# Mutating a helical minibinder against ribosomal protein uL5

The surface covered by the binder lay across several β-strands of archaeal uL5, a protein of the large ribosomal subunit, and extended onto neighbouring loops and helices. It combined nonpolar side chains, exposed glycine backbone and charged groups.

Target sequence: MNKSTMKKPQIEKVVVNMGVGSGGEDLMQAEEIMEKLTKQQPIRTHAKKNVPTFGVRQGEPIGCKTTLRGEKARDFLKRSLQVKENRIPKKSIDKNGNFSFGIDDHTGFKGIEYDPNVGIYGLDVAVTMERPGYRVKKRSKSNQKVGPDHVLTPEDTERFLENEFDVKVVEKDEQ

Starting sequence of the 71-residue, three-helix binder: DDDIYEILLAQFREKSEEYVEAFRRGEIDERKLRIFRNLVFRYIVNQGDSPEARRLMEIVERYERYLRENR

A model of the two together, with the target as the first chain:
């Protein structure tokens, strides 16, 4: 059971990202919303390149993100999946078992009331999955032929979501 | 950071397709257009000024024009 079976997949991290348009007030509002939803102070994200179409210069603040780990990551993921009605399209899970989804309206979170002075903001949630000890075994000198038994598959993540979060992985995104 | 970026990029492409299909069905309003524009903004800012960025911006401008002309 213990060492003779593969360890269960777990959440390595959850990255929450909010991009906003122009205006410093929108960014301050996004930061406040992010902190309220995640219980963690976000960091600002900055444009990596000039974007003349939007009047954005390299280095300008354009959004915010935070990276959640441990219990905070699990709690936020549970709440955010409830906004998606616990339904995730199978195609949202990549070949490595990582997955992502977007929430178009932050007021969909339980306990969040619409405030016309704040408005509505969307966010992206990206989840990195792992097996405990996976990175250590992957860096083993046992070479490039390390077996796939330590590699997460989309099916591993599907089962994790179904078992741990009561998520239904659907073949097609339904309205 | 970099390992998450590819996931967000893939999701962006699927999400933008959902908005485009909704707009084709006539489900266009200012709220949806604002969300779509912000989504494209995040993509363009991370990718820089490129042929794909220009194509995406043309899509944004097309739907902004459509909304104005069909009010």
């Amino acid at each position: 059971m213990n060492k003779s079976t593969m360890k269960k997949p777990q959440i390595e991290k959850v990255v929450v990202n909010m991009g906003v348009g122009s205006g410093g007030e929108d960014l301050m509002q996004a930061e406040e919303i992010m902190e309220k939803l995640t219980k963690q102070q976000p960091i600002r994200t900055h444009a990596k390149k000039n974007v003349p179409t939007f009047g954005v210069r390299q280095g300008e603040p354009i959004g915010c993100k935070t990276t959640l780990r441990g219990e905070k990551a699990r709690d936020f993921l549970k709440r955010s999946l409830q906004v998606k009605e616990n339904r995730i399209p199978k195609k949202s899970i990549d070949k490595n078992g990582n997955f992502s989804f977007g929430i178009d309206d932050h007021t969909g979170f339980k306990g969040i009331e619409y405030d016309p002075n704040v408005g509505i903001y969307g966010l992206d949630v990206a989840v990195t999955m792992e097996r405990p000890g996976y990175r250590v075994k992957k860096r083993s000198k046992s070479n490039q032929k390390v077996g796939p038994d330590h590699v997460l598959t989309p099916e591993d993540t599907e089962r994790f979501l179904e078992n741990e979060f009561d998520v239904k992985v659907v073949e097609k995104d339904e309205q | 950071d970099d390992d998450i970026y590819e996931i967000l990029l893939a999701q962006f492409r699927e999400k933008s397709e959902e908005y485009v299909e909704a707009f084709r069905r006539g489900e266009i309003d200012e709220r949806k257009l604002r969300i779509f524009r912000n989504l494209v903004f995040r993509y363009i800012v991370n990718q820089g000024d490129s042929p794909e960025a220009r194509r995406l911006m043309e899509i944004v401008e097309r739907y902004e024009r459509y909304l104005r002309e069909n009010r």

At each step, a script introduced mutations into the working design, the best obtained up to that point, and the variant was compared with it. All structures and outcomes were computational predictions rather than measurements, and real binding may differ.

## Step 1: Asp1Ser, Ile4Leu and Arg37Pro

Carrying Asp1Ser, Ile4Leu and Arg37Pro, the binder was predicted to bind less well than the starting design, which was retained. Binder Asp1 had formed a salt bridge with target Lys65, while Ile4 and Arg37 had rested against target Ala126 and Phe54, respectively. The variant could not be placed reliably. Proline lacks a backbone amide hydrogen and may have disturbed helix 2, although its effect was not isolated.

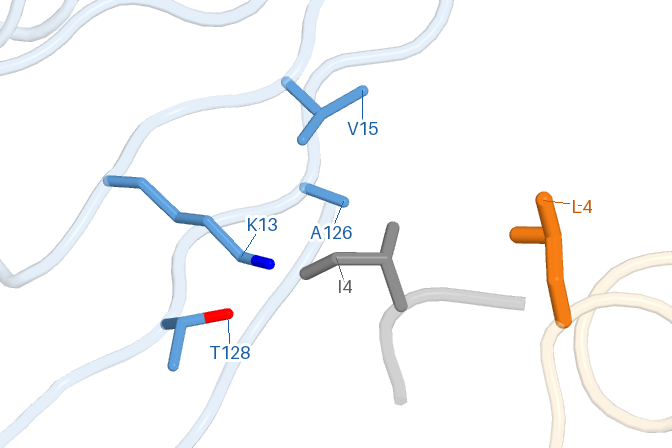
Ile4Leu near target Val15 and Ala126, with the old side chain in gray, the new one in orange and target residues in blue. Here and below, any dashes link polar atoms that lie close in one sampled model; the text follows the consensus of the predictions, so the two can differ.

## Step 2: Asp3His, Lys15Gly and Glu18Gln

For Asp3His, Lys15Gly and Glu18Gln, predicted binding was roughly steady, and the mutations were not kept. Of the replaced residues, only Lys15 had made a consistent contact, a salt bridge to target Asp104. Its loss appeared tolerable, but the variant's position was too uncertain to establish this.

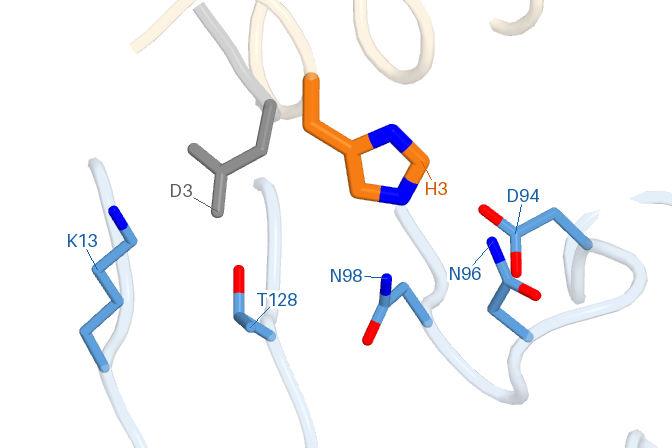
Asp3His beside target Asp94, Asn96 and Asn98.

## Step 3: Asp3Gln, Arg37Leu and Asn38Glu

With Asp3Gln, Arg37Leu and Asn38Glu in place, modelled binding fell, and the working design stood. Binder Arg37 had leaned on target Phe54, and Asn38 had grazed target Gly21. No dependable arrangement emerged for the variant. Making helix 2 more negative may have suited the site's aspartates poorly.

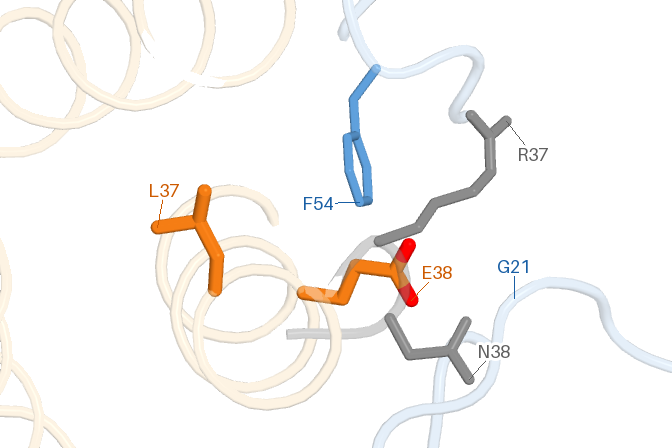
Asn38Glu and Arg37Leu with target Gly21 and Phe54.

## Step 4: Arg25Tyr, Arg31Met and Arg37Asn

Against the working design, the Arg25Tyr, Arg31Met and Arg37Asn variant lost on predicted affinity and was discarded. Its placement was uncertain, but methionine could not reproduce the salt bridge from binder Arg31 to target Asp105. Every variant lacking Arg37 had fared worse, which suggested a role for that binder residue, although it was never changed alone.

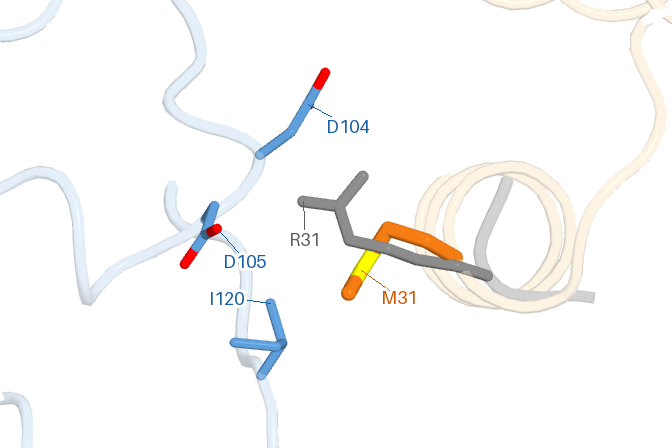
Arg31Met near target Asp104, Asp105 and Ile120.

## Step 5: Gln11His

Carrying Gln11His, the binder was essentially unchanged in computed binding, and glutamine was retained. In helix 1, Gln11 had hydrogen-bonded to target Ser100, whereas histidine lay against target Phe101. The new ring contact may have offset the lost polar one.

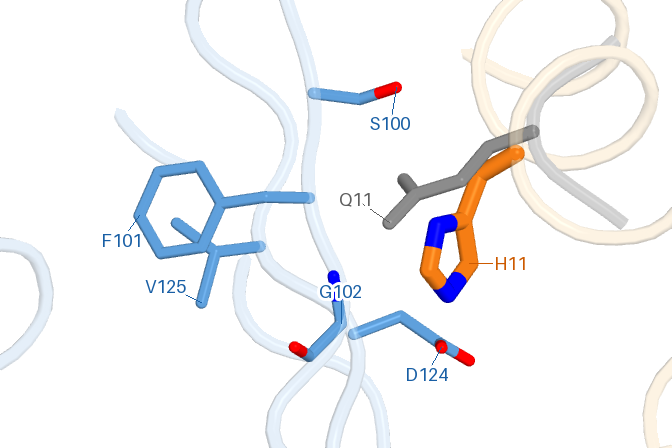
Gln11His beside target Ser100 and Phe101.

## Step 6: Ile44Leu, Ala53Ser and Met57Phe

For Ile44Leu, Ala53Ser and Met57Phe, predicted binding was higher, and this variant became the working design. In helix 3, Phe57 met target Thr53 and Phe54 as methionine had, while binder Ser53 made no lasting contact. Leu44 in helix 2 stayed against target Phe54 but left target Val51. Elsewhere, binder Ile4 and Ile7 gained contact with target Asn98 and Ser92, and binder Tyr19 lost its hydrogen bond to target Asp104. An aromatic partner for target Phe54 plausibly helped, but no single mutation could be credited.

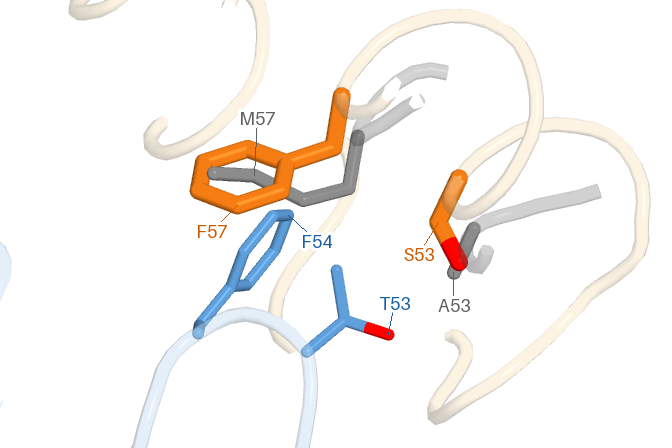
Met57Phe and Ala53Ser with target Thr53 and Phe54.

## Step 7: Ile7Val and Phe41Tyr

With Ile7Val and Phe41Tyr in place, modelled binding rose, and both were carried forward. The smaller Val7 preserved contact with target Ser92 and Asp94. Tyr41 still covered target Val20, Gly21 and Phe54, but no longer reached Val56 or Ile62. Binder Ser53 and Arg54 now met target Phe54 and Thr53, respectively, and binder Gln11 hydrogen-bonded to the backbone of target Gly102. The benefit may therefore have come from a resettling of the helices.

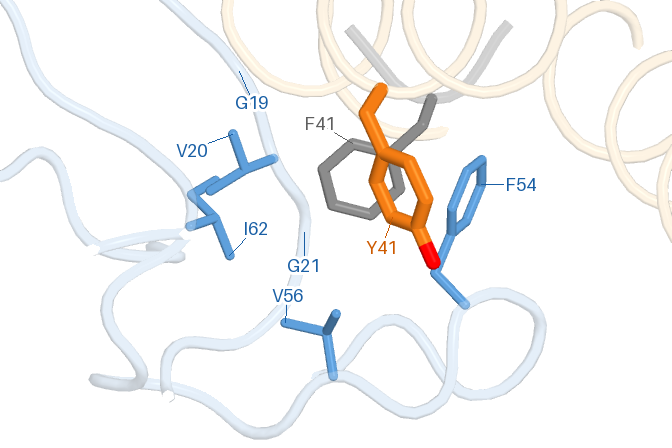
Phe41Tyr among target Val20, Gly21, Phe54 and Ile62.

## Step 8: Ile4Met

Against the working design, the Ile4Met variant lost on computed affinity and was set aside. Methionine maintained contact with target Asn98 and Ala126 and reached Val127, but the backbone hydrogen bond with target Ser100 disappeared. Binder Arg31 and Ser53 also parted from target Ile120 and Phe54. The longer, more flexible side chain may have shifted the whole binder.

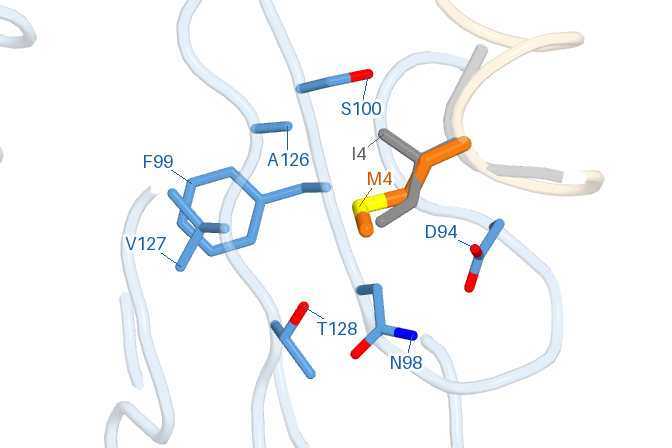
Ile4Met near target Asn98, Ser100, Ala126 and Val127.

## Step 9: Leu8Val, Tyr41Phe and Arg42Phe

Carrying Leu8Val, Tyr41Phe and Arg42Phe, the binder was severely impaired in predicted binding, and the variant was rejected. Binder Arg42 had formed salt bridges with target Asp104 and Asp124 and a hydrogen bond to the backbone of target Leu123, none of which a phenyl ring could supply. Leu8 had lain against target Ser100, Phe101 and Asp124. The variant had no reliable placement, but since Phe41 had been accommodated earlier, the lost arginine or shortened Leu8 seemed the likelier cause.

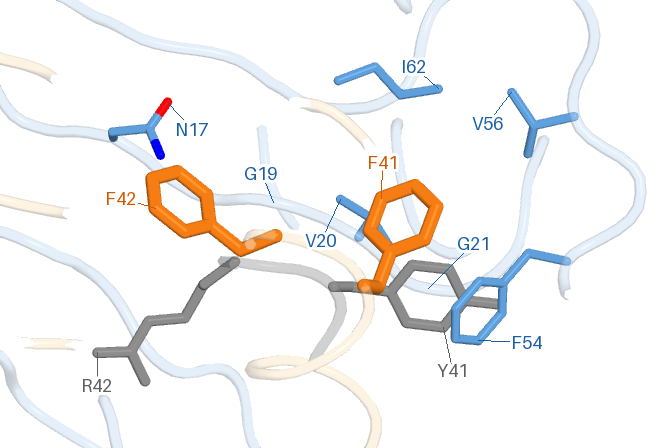
Tyr41Phe and Arg42Phe with target Gly19, Val20, Gly21 and Phe54.

## Step 10: Asp1Asn, Arg34Leu and Val40Tyr

For Asp1Asn, Arg34Leu and Val40Tyr, expected binding was far lower, and none was kept. Binder Asp1 had no persistent partner by this stage, Arg34 only brushed target Gly119 and Ile120, and Val40 adjoined target Phe54. A bulky tyrosine might have crowded that ring, but without a trustworthy model of the complex the large decline remained unexplained.

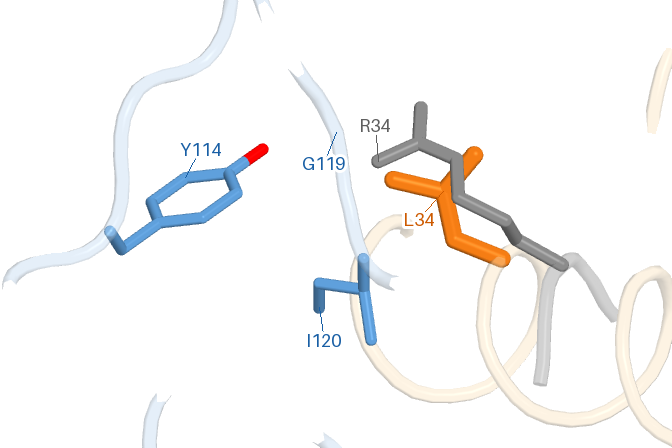
Arg34Leu near target Tyr114, Gly119 and Ile120.

## Step 11: Tyr43Met

With Tyr43Met in place, predicted binding rose, and the mutation entered the working design. Neither side chain at this helix 2 position engaged the target consistently. However, binder Asp3 gained a salt bridge to target Lys95, and Ile4 gained contact with target Phe99 and a backbone hydrogen bond to target Asp94, while binder Gln11 released target Gly102. The effect was presumably indirect, perhaps arising from altered packing between the binder's helices.

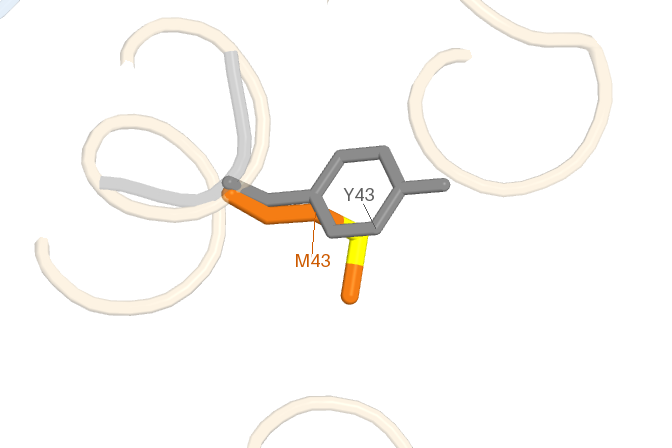
Tyr43Met, with no target residue close enough to be drawn.

## Step 12: Asp3Glu

Against the working design, the Asp3Glu variant roughly tied on modelled affinity and was not adopted. Glutamate lay against target Asp94 and Lys95 but lacked aspartate's salt bridge to the lysine. Binder Arg34 also lost a hydrogen bond to the backbone of target Ile120. The start of helix 1 apparently accepted either acidic side chain.

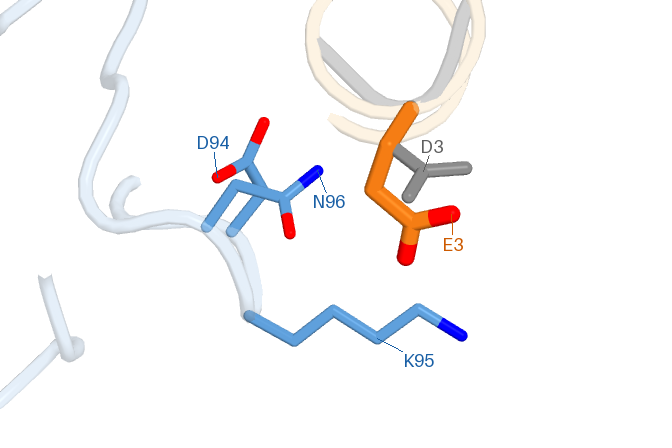
Asp3Glu beside target Asp94, Lys95 and Asn96.

## Step 13: Arg62Lys

Carrying Arg62Lys, the binder was little changed in predicted binding, so arginine remained. Neither residue made sustained contact with the target from this helix 3 position, and an exchange that conserved positive charge probably disturbed little.

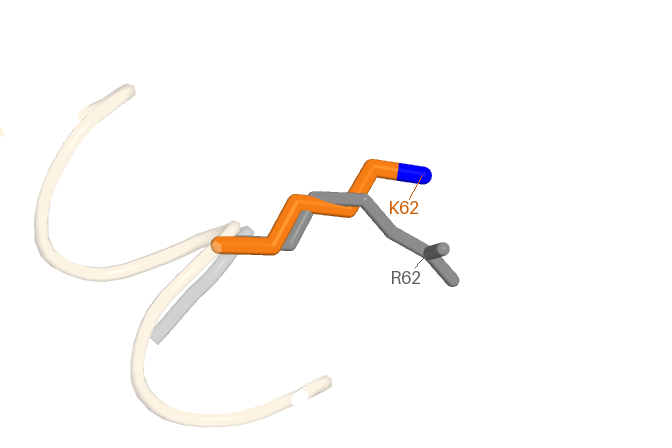
Arg62Lys, with no target residue near enough to appear.

## Step 14: Tyr41Leu, Leu44Gly and Phe57Tyr

For Tyr41Leu, Leu44Gly and Phe57Tyr, computed binding was much lower, and the working design was retained. Leu41 reached target Phe54 but no longer covered Val20 and Gly21. Gly44 scarcely met target Val51 and Phe54, against which leucine had rested, whereas Tyr57 kept the partners of Phe57. Binder Asp3 and Ile4 also lost interactions with the target loop containing Asp94 and Lys95. Reduced nonpolar bulk on helix 2 was a plausible cause, possibly compounded by glycine's low helix propensity.

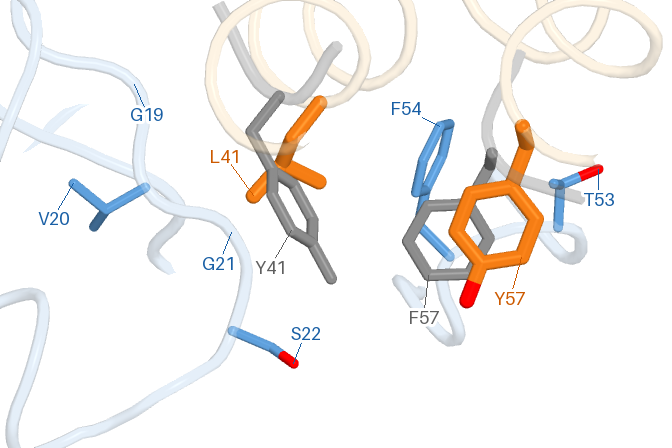
Tyr41Leu and Phe57Tyr with target Val20, Gly21, Thr53 and Phe54.

## Step 15: Phe12Tyr, Arg34Gly and Tyr41Thr

With Phe12Tyr, Arg34Gly and Tyr41Thr in place, predicted binding fell, and the variant was dropped. Tyr12 added a hydrogen bond to target Asp124 and contact with target Gly102. However, Gly34 lost arginine's hydrogen bond to the backbone of target Ile120, and Thr41 touched target Val20 and Phe54 without reaching Gly21. These losses may have outweighed the gains, since a flat ring covers exposed glycine backbone more readily than a short, branched side chain does.

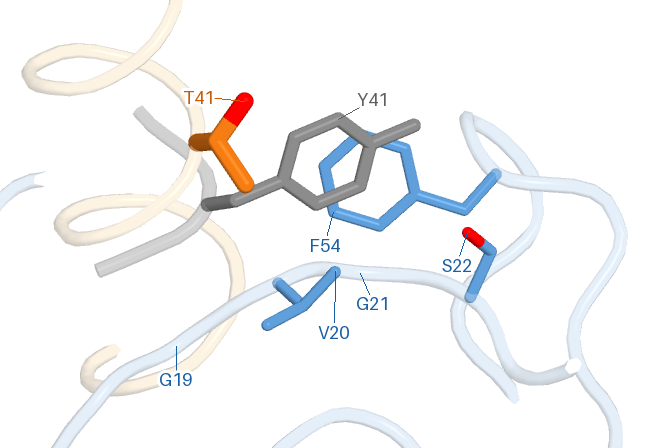
Tyr41Thr near target Val20, Gly21 and Phe54.

## Step 16: Ile4Gly, Leu44Ser and Asp49Leu

Against the working design, the Ile4Gly, Leu44Ser and Asp49Leu variant lost heavily on predicted affinity and was rejected. Gly4 kept a backbone hydrogen bond to target Ser100 but surrendered isoleucine's packing against target Asn98, Phe99, Ser100, Ala126 and Val127. Ser44 retained target Phe54 but lost Val51. Binder Leu49, in a loop, reached both of those residues, yet apparently could not compensate for the nonpolar surface removed from positions 4 and 44.

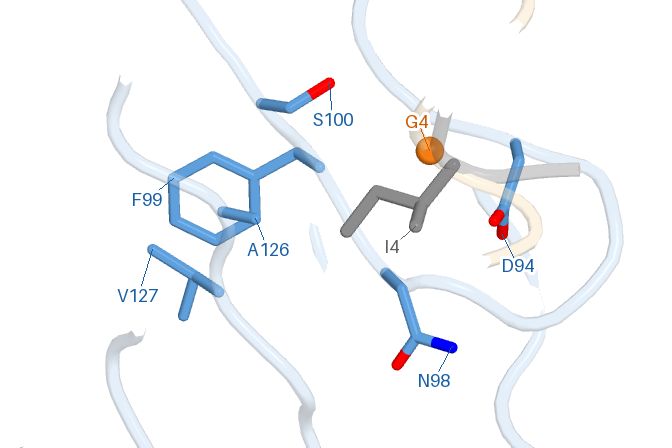
Ile4Gly among target Asn98, Phe99, Ser100 and Ala126.

## Step 17: Asp3Glu, Leu8Met and Glu61Leu

Carrying Asp3Glu, Leu8Met and Glu61Leu, the binder was improved in modelled binding and became the working design. Here Glu3 both lay against target Lys95 and kept the salt bridge. Met8 retained target Ser100 but left Phe101 and Asp124, binder Leu61 made no regular contact, and binder Ile4 withdrew from target Ala126 and Val127. The contacts did not readily explain the gain. Because Asp3Glu alone had been neutral, Leu8Met, Glu61Leu or the combination was probably responsible.

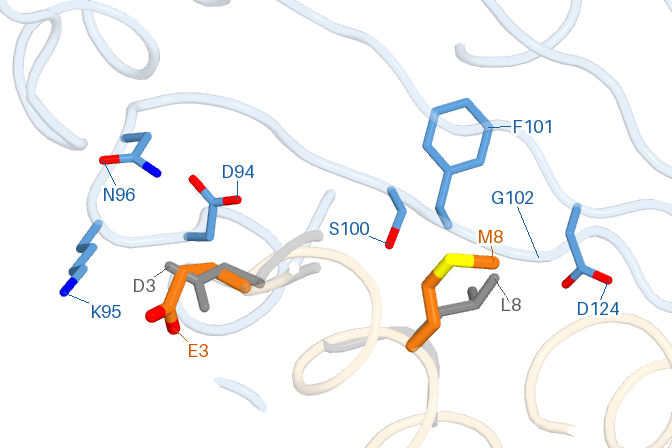
Asp3Glu and Leu8Met with target Asp94, Lys95, Ser100 and Asp124.

## The final design and the preferences of uL5

The design from step 17 was the best overall and was predicted to bind far better than the starting design. It carried Asp3Glu, Ile7Val, Leu8Met, Phe41Tyr, Tyr43Met, Ile44Leu, Ala53Ser, Met57Phe and Glu61Leu.

Final sequence: DDEIYEVMLAQFREKSEEYVEAFRRGEIDERKLRIFRNLVYRMLVNQGDSPESRRLFEIVLRYERYLRENR

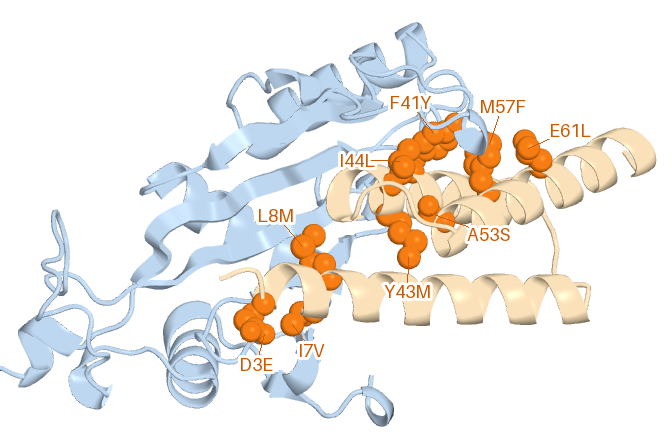
The final complex, with the target in pale blue, the binder in pale orange and side chains that differ from the start as orange spheres.

The predictions favored a largely nonpolar enclosure for target Phe54, built from binder Val40, Tyr41, Leu44 and Phe57, with the aromatic ring at position 41 also covering target Val20 and Gly21. Beside it, they favored positive charge: binder Arg42 paired with target Asp104 and Asp124, and Arg31 with target Asp105, while binder Arg34 hydrogen-bonded to the backbone of target Ile120.

On helix 1, the models preferred isoleucine to methionine at position 4. They accepted either acidic residue at position 3, near target Lys95, and either glutamine or histidine at position 11. Away from the interface, they preferred methionine to tyrosine at position 43.

The predictions disfavored small side chains at binder positions 4, 41 and 44, a bulky one at position 40, and replacement of the helix 2 arginines at positions 31, 34, 37 and 42, although these cautions rested on mutations made in combination.